Student: The target is an ArnR1-like winged helix-turn-helix domain-containing protein from Thermoplasmata.

Target sequence: MEEGFIISNKIRKAVFIEIASGEKSLSRMIKKHHLIEQAAKNAIEELKEHGLIEEKEDGYVLTELGKKIYGKLKGSETL

Starting nanobody, numbered sequentially along the chain: EVQLVESGGGLVQPGRSLTLSCAASGFSIEFDTSVWYRQAPGKQRELVAAILLEITRYADSVKGRFTISRDNAKNSIYLQMNSLRPEDTALYYCAIRDFGGYDGSPSPSKIYWGQGTQVTVSS

Modelled complex:
Amino acid sequence: MEEGFIISNKIRKAVFIEIASGEKSLSRMIKKHHLIEQAAKNAIEELKEHGLIEEKEDGYVLTELGKKIYGKLKGSETL
Amino acid sequence: EVQLVESGGGLVQPGRSLTLSCAASGFSIEFDTSVWYRQAPGKQRELVAAILLEITRYADSVKGRFTISRDNAKNSIYLQMNSLRPEDTALYYCAIRDFGGYDGSPSPSKIYWGQGTQVTVSS
């Protein structure tokens, strides 16, 4: 369910995986992947609403649910 | 028009190395899963390696010997094959799994295939 939510949108997928890989800064993600800023902000809000990421003082990190789903994605045949 | 063109295959001795390349044109591969498959005569096609952003996955038979990578600026995917064995002999295909859209709009899922490059490992 949450795996499909992540992979069904290319920007959401990129933002989620960047955060999972340790990137905390949305501005660096936007620059790295040449993202439209509003699309990246929308992806952040959607990921927060689904309980997959949370905002901390130094940027975004995965929640415990986010970490679980990331582990499933890495092992998935549907990757 | 979407095209995937593999190159770098050939005949090599066991223990040697090869680098396969796959150049994609007609679309950007940055947010899609890039895959190398192989198929030996009389066998089923098998996944060798896959890459999506920072995530990589390998078949057990090639872990530690093969490395998949991607260069977004060249829109290209690579497979570094080290310590080659006769059982690695196969036709190697790159494929792109184009899943998802850029917003909430429907987007058909597609898999694009190259025509393959032959790797033969023998004495």
């Amino acid at each position: 369910m949450e795996e499909g939510f992540i992979i069904s949108n290319k920007i959401r997928k990129a933002v989620f995986i960047e955060i999972a890989s340790g990137e905390k800064s949305l501005s660096r993600m936007i620059k790295k992947h040449h993202l439209i800023e509003q699309a990246a902000k929308n992806a952040i809000e959607e990921l927060k609403e689904h309980g997959l990421i949370e905002e901390k003082e130094d940027g975004y990190v995965l929640t415990e649910l986010g970490k679980k789903i990331y582990g499933k994605l890495k092992g998935s045949e549907t990757l | 028009e979407v095209q995937l063109v593999e190159s770098g295959g050939g005949l090599v001795q066991p223990g040697r190395s090869l680098t396969l390349s796959c150049a994609a044109s007609g679309f950007s591969i940055e947010f899609d899963t890039s895959v190398w498959y192989r198929q030996a005569p009389g066998k089923q096609r098998e996944l060798v390696a896959a890459i999506l952003l920072e995530i990589t996955r390998y078949a057990d038979s090639v872990k530690g010997r093969f490395t998949i990578s991607r260069d977004n600026a060249k829109n290209s995917i690579y497979l570094q094959m080290n310590s080659l064995r006769p059982e690695d002999t196969a036709l190697y295909y790159c494929a792109i799994r184009d899943f998802g859209g850029y917003d909430g709009s429907p987007s058909p899922s597609k898999i694009y295939w190259g025509q393959g490059t032959q790797v033969t490992v023998s004495s």

Tutor: Every structure and outcome here is a computed prediction, unconfirmed by experiment.

Student: The binder's F31 lies against target K10, A14, H33 and L35, and its backbone hydrogen-bonds to K13. Should I prioritize F31->R when choosing which binders to make?

Tutor: No, predicted binding falls sharply, and the starting design remains our template. The mutant cannot be placed reliably on the target, so its contacts are unknown. Arginine probably suits this spot poorly because it brings a positive charge into a largely nonpolar patch beside target K10.

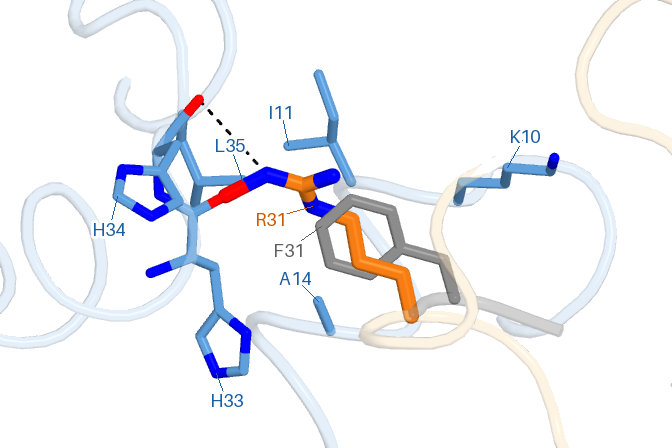
F31->R is shown with the old side chain in gray, the new one in orange, and target residues including K10, A14, H33 and L35 in blue. In every panel, a dashed line is a polar contact in that particular model; only those that persist from model to model count as bonds in the text.

Student: Binder E54 forms a salt bridge with target K32 but also sits near the negative E18. How should E54->Q rank against the template?

Tutor: Above it in predicted binding, so this mutant becomes the template. Q54 hydrogen-bonds to target E18 and touches S21, while binder D32 gains a salt bridge to target K13. The neutral amide seems to turn a repulsion into a hydrogen bond, which apparently outweighs losing the bridge to K32.

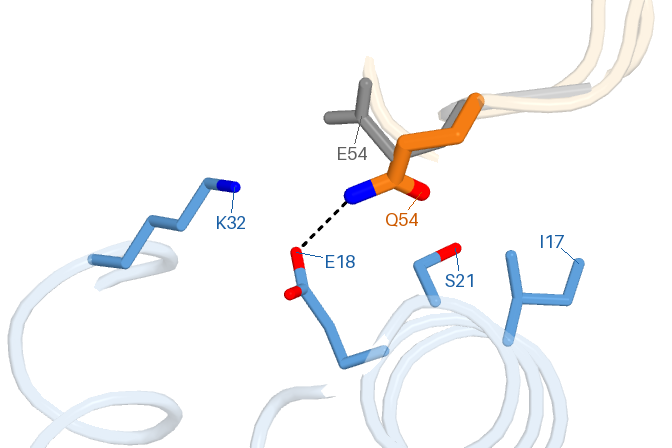
E54->Q is shown beside target I17, E18, S21 and K32.

Student: Binder R57 hydrogen-bonds to the backbone of target S76 and rests on E77 and L79. If R57->P were adopted, would it be worth keeping?

Tutor: No, modelled binding declines steeply. Proline retains only the L79 contact. A few contacts appear elsewhere, but binder D32 loses its salt bridges to target K10 and K13. Proline cannot donate a hydrogen bond and restricts the backbone, so it may both release the target's tail and shift the binder.

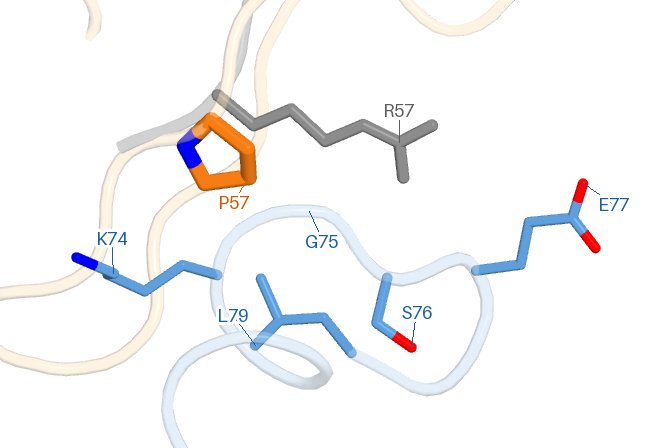
R57->P is shown near target S76, E77 and L79.

Student: Binder L53 sits against target A14 and I17. Would L53->V bind any differently from the template?

Tutor: Yes, it is predicted to bind much more weakly. Valine still meets I17 but no longer reaches A14. Both side chains are hydrophobic, so the likely issue is reach: valine is a carbon shorter and branches closer to the backbone, leaving part of this helix face uncovered.

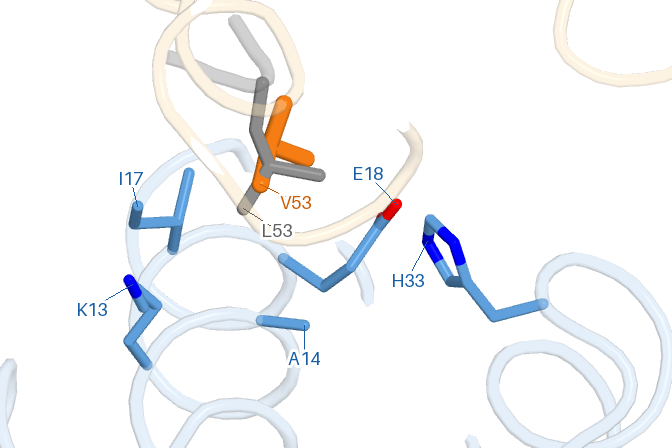
L53->V is shown with target K13, A14, I17, E18 and H33.

Student: Binder E30 makes a hydrogen bond to target H33. What happens to binding with E30->S?

Tutor: It is expected to go down. Serine makes no consistent contact with the target. Its hydroxyl can form hydrogen bonds, but is probably too close to the backbone to span the gap to H33.

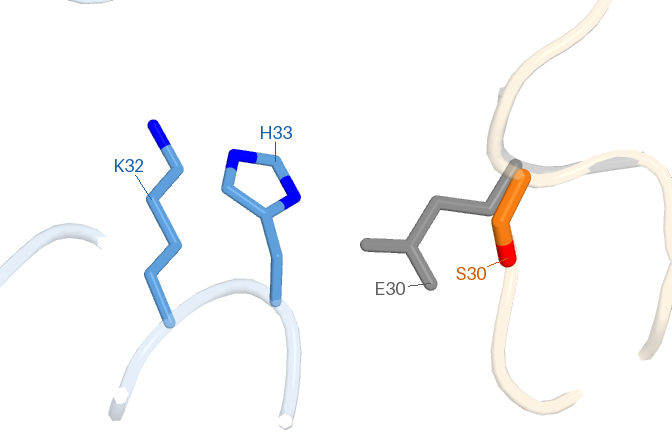
E30->S is shown beside target K32 and H33.

Student: Can E30->N, replacing that same partner of target H33, be regarded as beneficial?

Tutor: No, it is predicted to be detrimental. Asparagine also finds no lasting partner. Like serine, it is shorter than glutamate and uncharged, so polarity alone seems insufficient, though these swaps cannot separate length from charge.

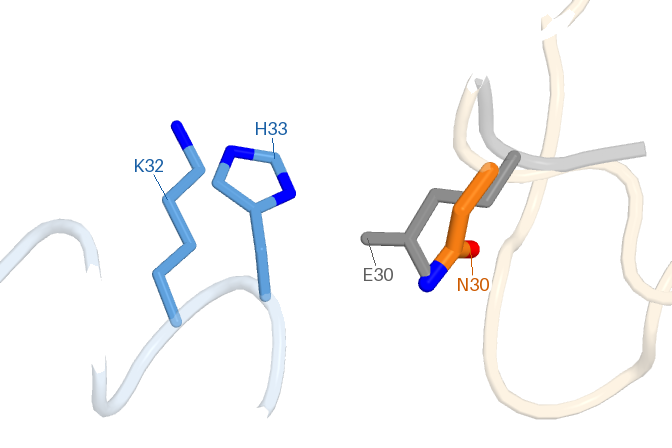
E30->N is shown beside target K32 and H33.

Student: Binder F99 touches target I7, and its backbone hydrogen-bonds to K10 and K13. Does F99->Y deserve priority?

Tutor: Not particularly, since computed binding is about unchanged, and the template stays. Tyrosine keeps those contacts and also touches target S8. The hydrogen bonds come from the backbone, which may be why an extra hydroxyl on the ring matters little.

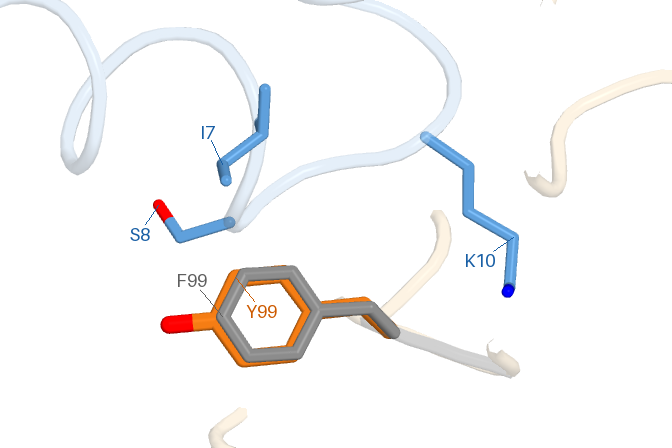
F99->Y is shown with target I7, S8 and K10.

Student: Back at binder R57, which holds the target's tail at S76, E77 and L79, where does R57->Y rank?

Tutor: Far below the template in the predictions. Tyrosine lies along target G75, S76 and E77, but without the hydrogen bond to S76. Despite some new packing elsewhere, binder F99 loses its backbone bonds to target K10 and K13, and binder D32 loses its bridge to K13. A bulky ring seems a poor substitute for arginine's flexible, charged hydrogen-bond donor.

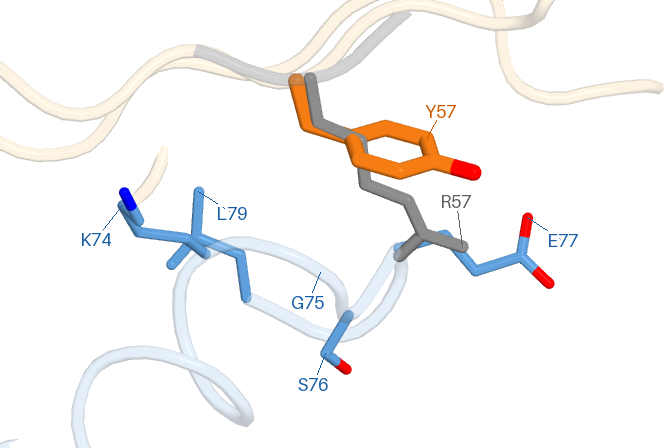
R57->Y is shown near target G75, S76, E77 and L79.

Student: Binder Y102 leans on target K10 and I11. Would Y102->Q be a swap worth keeping?

Tutor: No, predicted binding drops a long way. Glutamine only grazes target S8 and K10. The backbone bonds from binder F99 also vanish, as does the bridge from binder D32 to target K13. The ring probably provides a broad surface for the isoleucine and the lysine's carbon chain, steadying the binder's CDR3 loop.

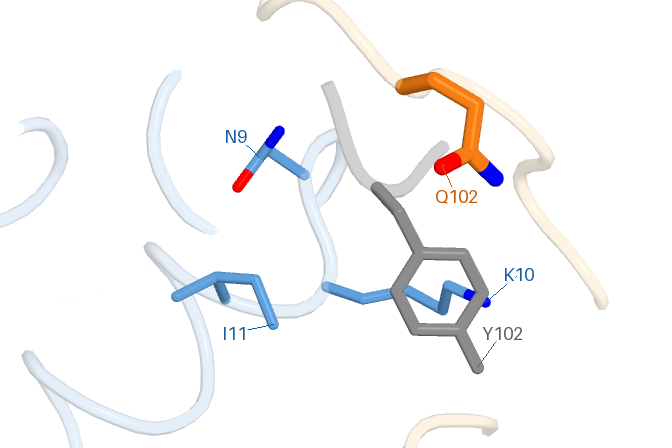
Y102->Q is shown with target N9, K10 and I11.

Student: The template's Q54 hydrogen-bonds to target E18 and contacts S21. Would Q54->R change how well it binds?

Tutor: Yes, it is modelled to bind more weakly. Arginine forms a salt bridge with E18 and keeps the S21 contact, but brings its positive charge close to target K32. This mirrors glutamate's problem: with opposite charges flanking the site, either charge on the binder probably meets some repulsion.

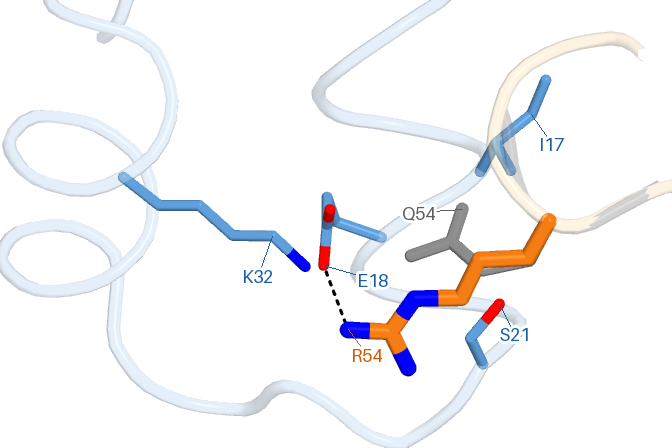
Q54->R is shown beside target I17, E18, S21 and K32.

Student: Binder G100 hydrogen-bonds to target K10 through its backbone. What happens with G100->F?

Tutor: Binding is expected to fall greatly. No reliable bound arrangement emerges, so there are no new contacts to interpret. There may be no room for a ring here, or the loop may need a backbone shape that glycine adopts more easily.

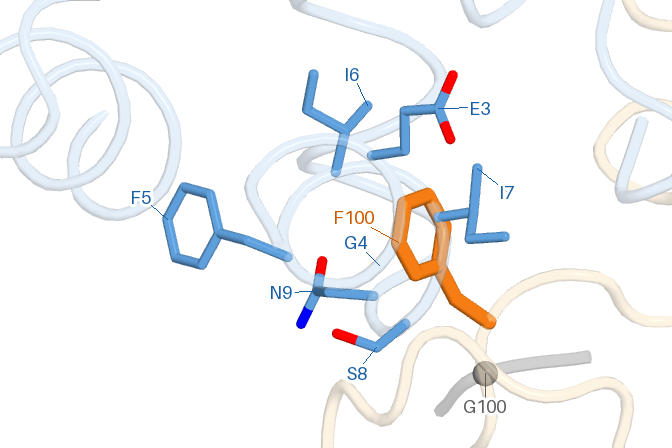
The G100->F mutant is laid onto the template's pose, beside target residues E3 through N9.

Student: Next door, binder G101 makes backbone-to-backbone hydrogen bonds with target S8 and K10. Can G101->T be considered beneficial?

Tutor: Yes, predicted binding improves, and this mutant becomes the template. Threonine keeps the same bonds, while binder G100 loses its bond to target K10, so the contacts do not explain the gain. One possibility is that threonine, being less flexible than glycine, helps hold the loop in its binding shape.

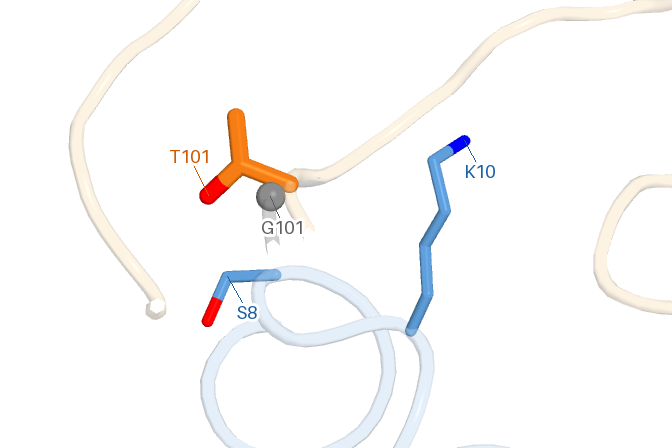
G101->T is shown with target S8 and K10.

Student: In this template, binder F99 still meets target I7 and bonds through its backbone to K10 and K13. Should I prioritize F99->T?

Tutor: Yes, computed binding rises, and the swap joins the template. Threonine preserves those contacts, binder G100 regains its bond to target K10, and binder R97 now rests against target T78. The ring appears dispensable here, and a smaller, branched side chain may let the surrounding loop settle more closely.

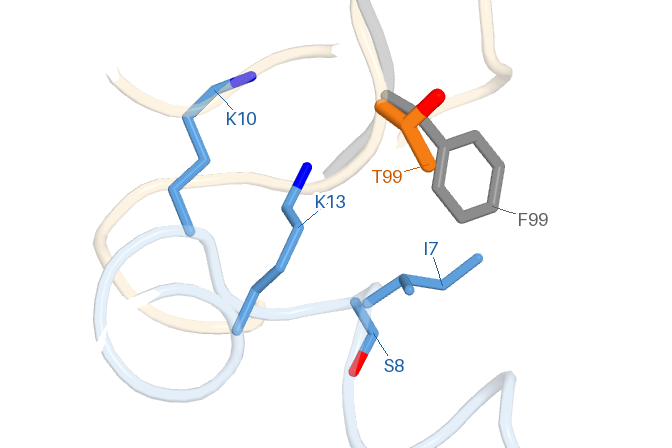
F99->T is shown with target I7, S8, K10 and K13.

Student: Binder R57 now bonds to the backbone of target S76 and lies against E77. How does R57->E rank against the template?

Tutor: Far below it in predicted binding. Glutamate merely brushes target K74, and binder E30, I55 and R97 lose their packing with target H33, L79 and T78, respectively. A carboxylate cannot donate arginine's hydrogen bond and may be repelled by target E77. Proline, tyrosine and glutamate all lose the S76 bond, which suggests that it matters.

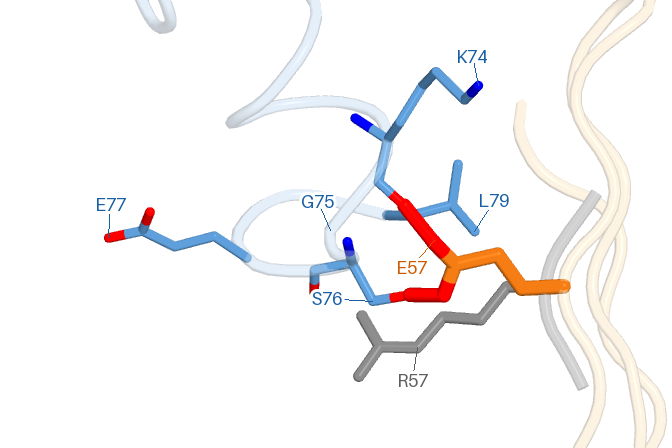
R57->E is shown near target K74, S76, E77 and L79.

Student: Binder Y102 covers target K10 and I11. If Y102->W were adopted, would it be worth keeping?

Tutor: Not especially, as modelled binding barely changes, and the template keeps tyrosine. Tryptophan covers the same residues, so the larger ring seems to fit without adding anything useful.

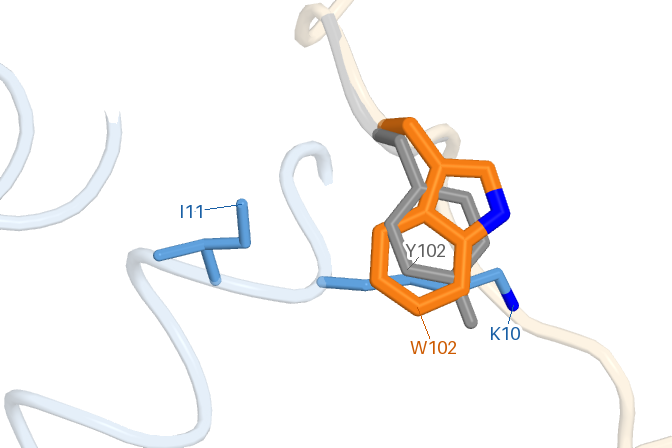
Y102->W is shown against target K10 and I11.

Student: Binder L52 nestles among target K13, I17 and L79. Would L52->G leave binding any different?

Tutor: Yes, it is predicted to be far weaker. Glycine makes only faint contact with L79. Binder T33 also loses its hydrogen bond to that residue's backbone, and binder Q54 lets go of target E18 and S21. Leucine probably fills the space between the target's helix and tail, supporting the polar contacts around it.

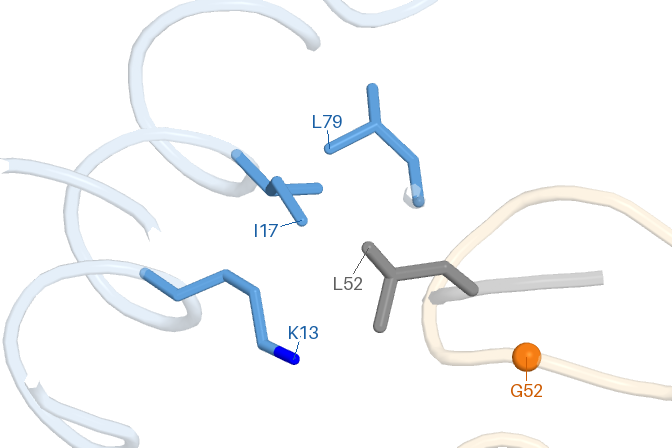
L52->G is shown among target K13, I17 and L79.

Student: The ring of binder F31 still contacts target K10, A14, H33 and L35, with its backbone bonded to K13. Can F31->H be regarded as beneficial?

Tutor: No, it is computed to be strongly detrimental. Histidine keeps the K13 bond and adds one to the backbone of H33, but of the packing only L35 remains. Nearby, binder E30 shifts its hydrogen bond from target H33 to H34. Together with the arginine mutant, this suggests that the patch needs nonpolar bulk more than an extra hydrogen bond.

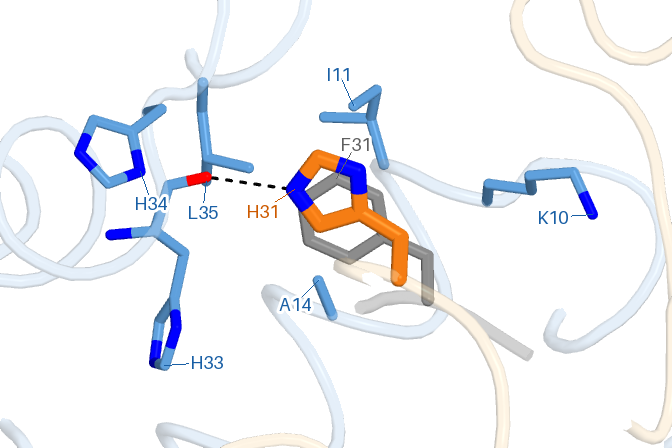
F31->H is shown with target K10, A14, H33, H34 and L35.

Student: Should I give priority to Y102->F, which removes the hydroxyl from the binder's ring over target K10 and I11?

Tutor: There is no particular reason to, because predicted binding holds level, and the template stays. Phenylalanine touches the same residues. With three aromatic side chains performing alike and glutamine far behind, the ring appears to be what counts.

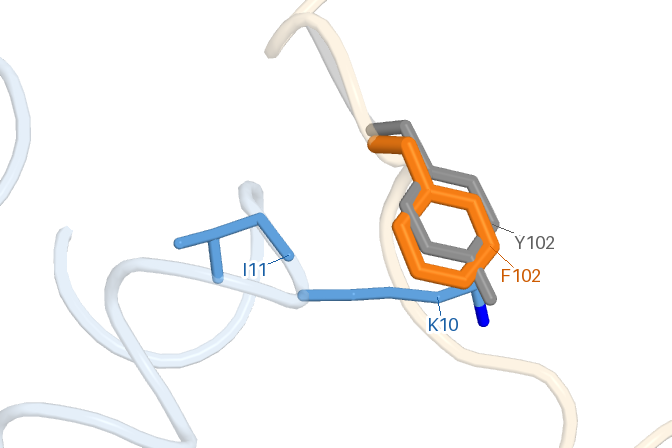
Y102->F is shown against target K10 and I11.

Student: Which design comes out best overall?

Tutor: The one carrying E54->Q + F99->T + G101->T. It is predicted to bind far better than the starting nanobody, and its interface is modelled with confidence.

Its sequence is: EVQLVESGGGLVQPGRSLTLSCAASGFSIEFDTSVWYRQAPGKQRELVAAILLQITRYADSVKGRFTISRDNAKNSIYLQMNSLRPEDTALYYCAIRDTGTYDGSPSPSKIYWGQGTQVTVSS

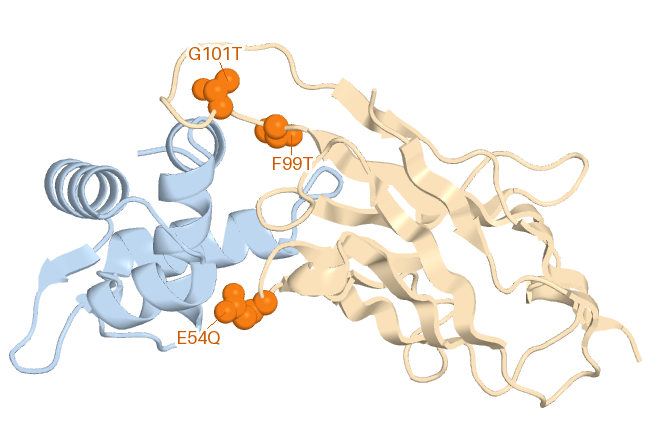
The whole final complex is shown with the target in pale blue, the binder in pale orange, and the side chains that differ from the start as orange spheres.

Student: What does this target want from a binder?

Tutor: The predictions favor a well-filled hydrophobic center, with binder F31, L52 and L53 covering the target surface around A14, I17, L35 and L79. They also favor an aromatic ring at binder position 102, over target K10 and I11.

Around that center, they prefer polar side chains matched to their neighbors: binder E30 reaching target H33, neutral binder Q54 between target E18 and K32, and binder R57 bonding to the target's tail at S76. Binder positions 99 to 101 hydrogen-bond through their backbone, and do best here with threonines flanking a glycine.

The predictions argue against shrinking the leucines, putting polar side chains in place of the binder's rings at 31 or 102, or shortening its E30. They likewise disfavor a charge at binder position 54, a bulky ring at 100, and giving up the arginine at 57.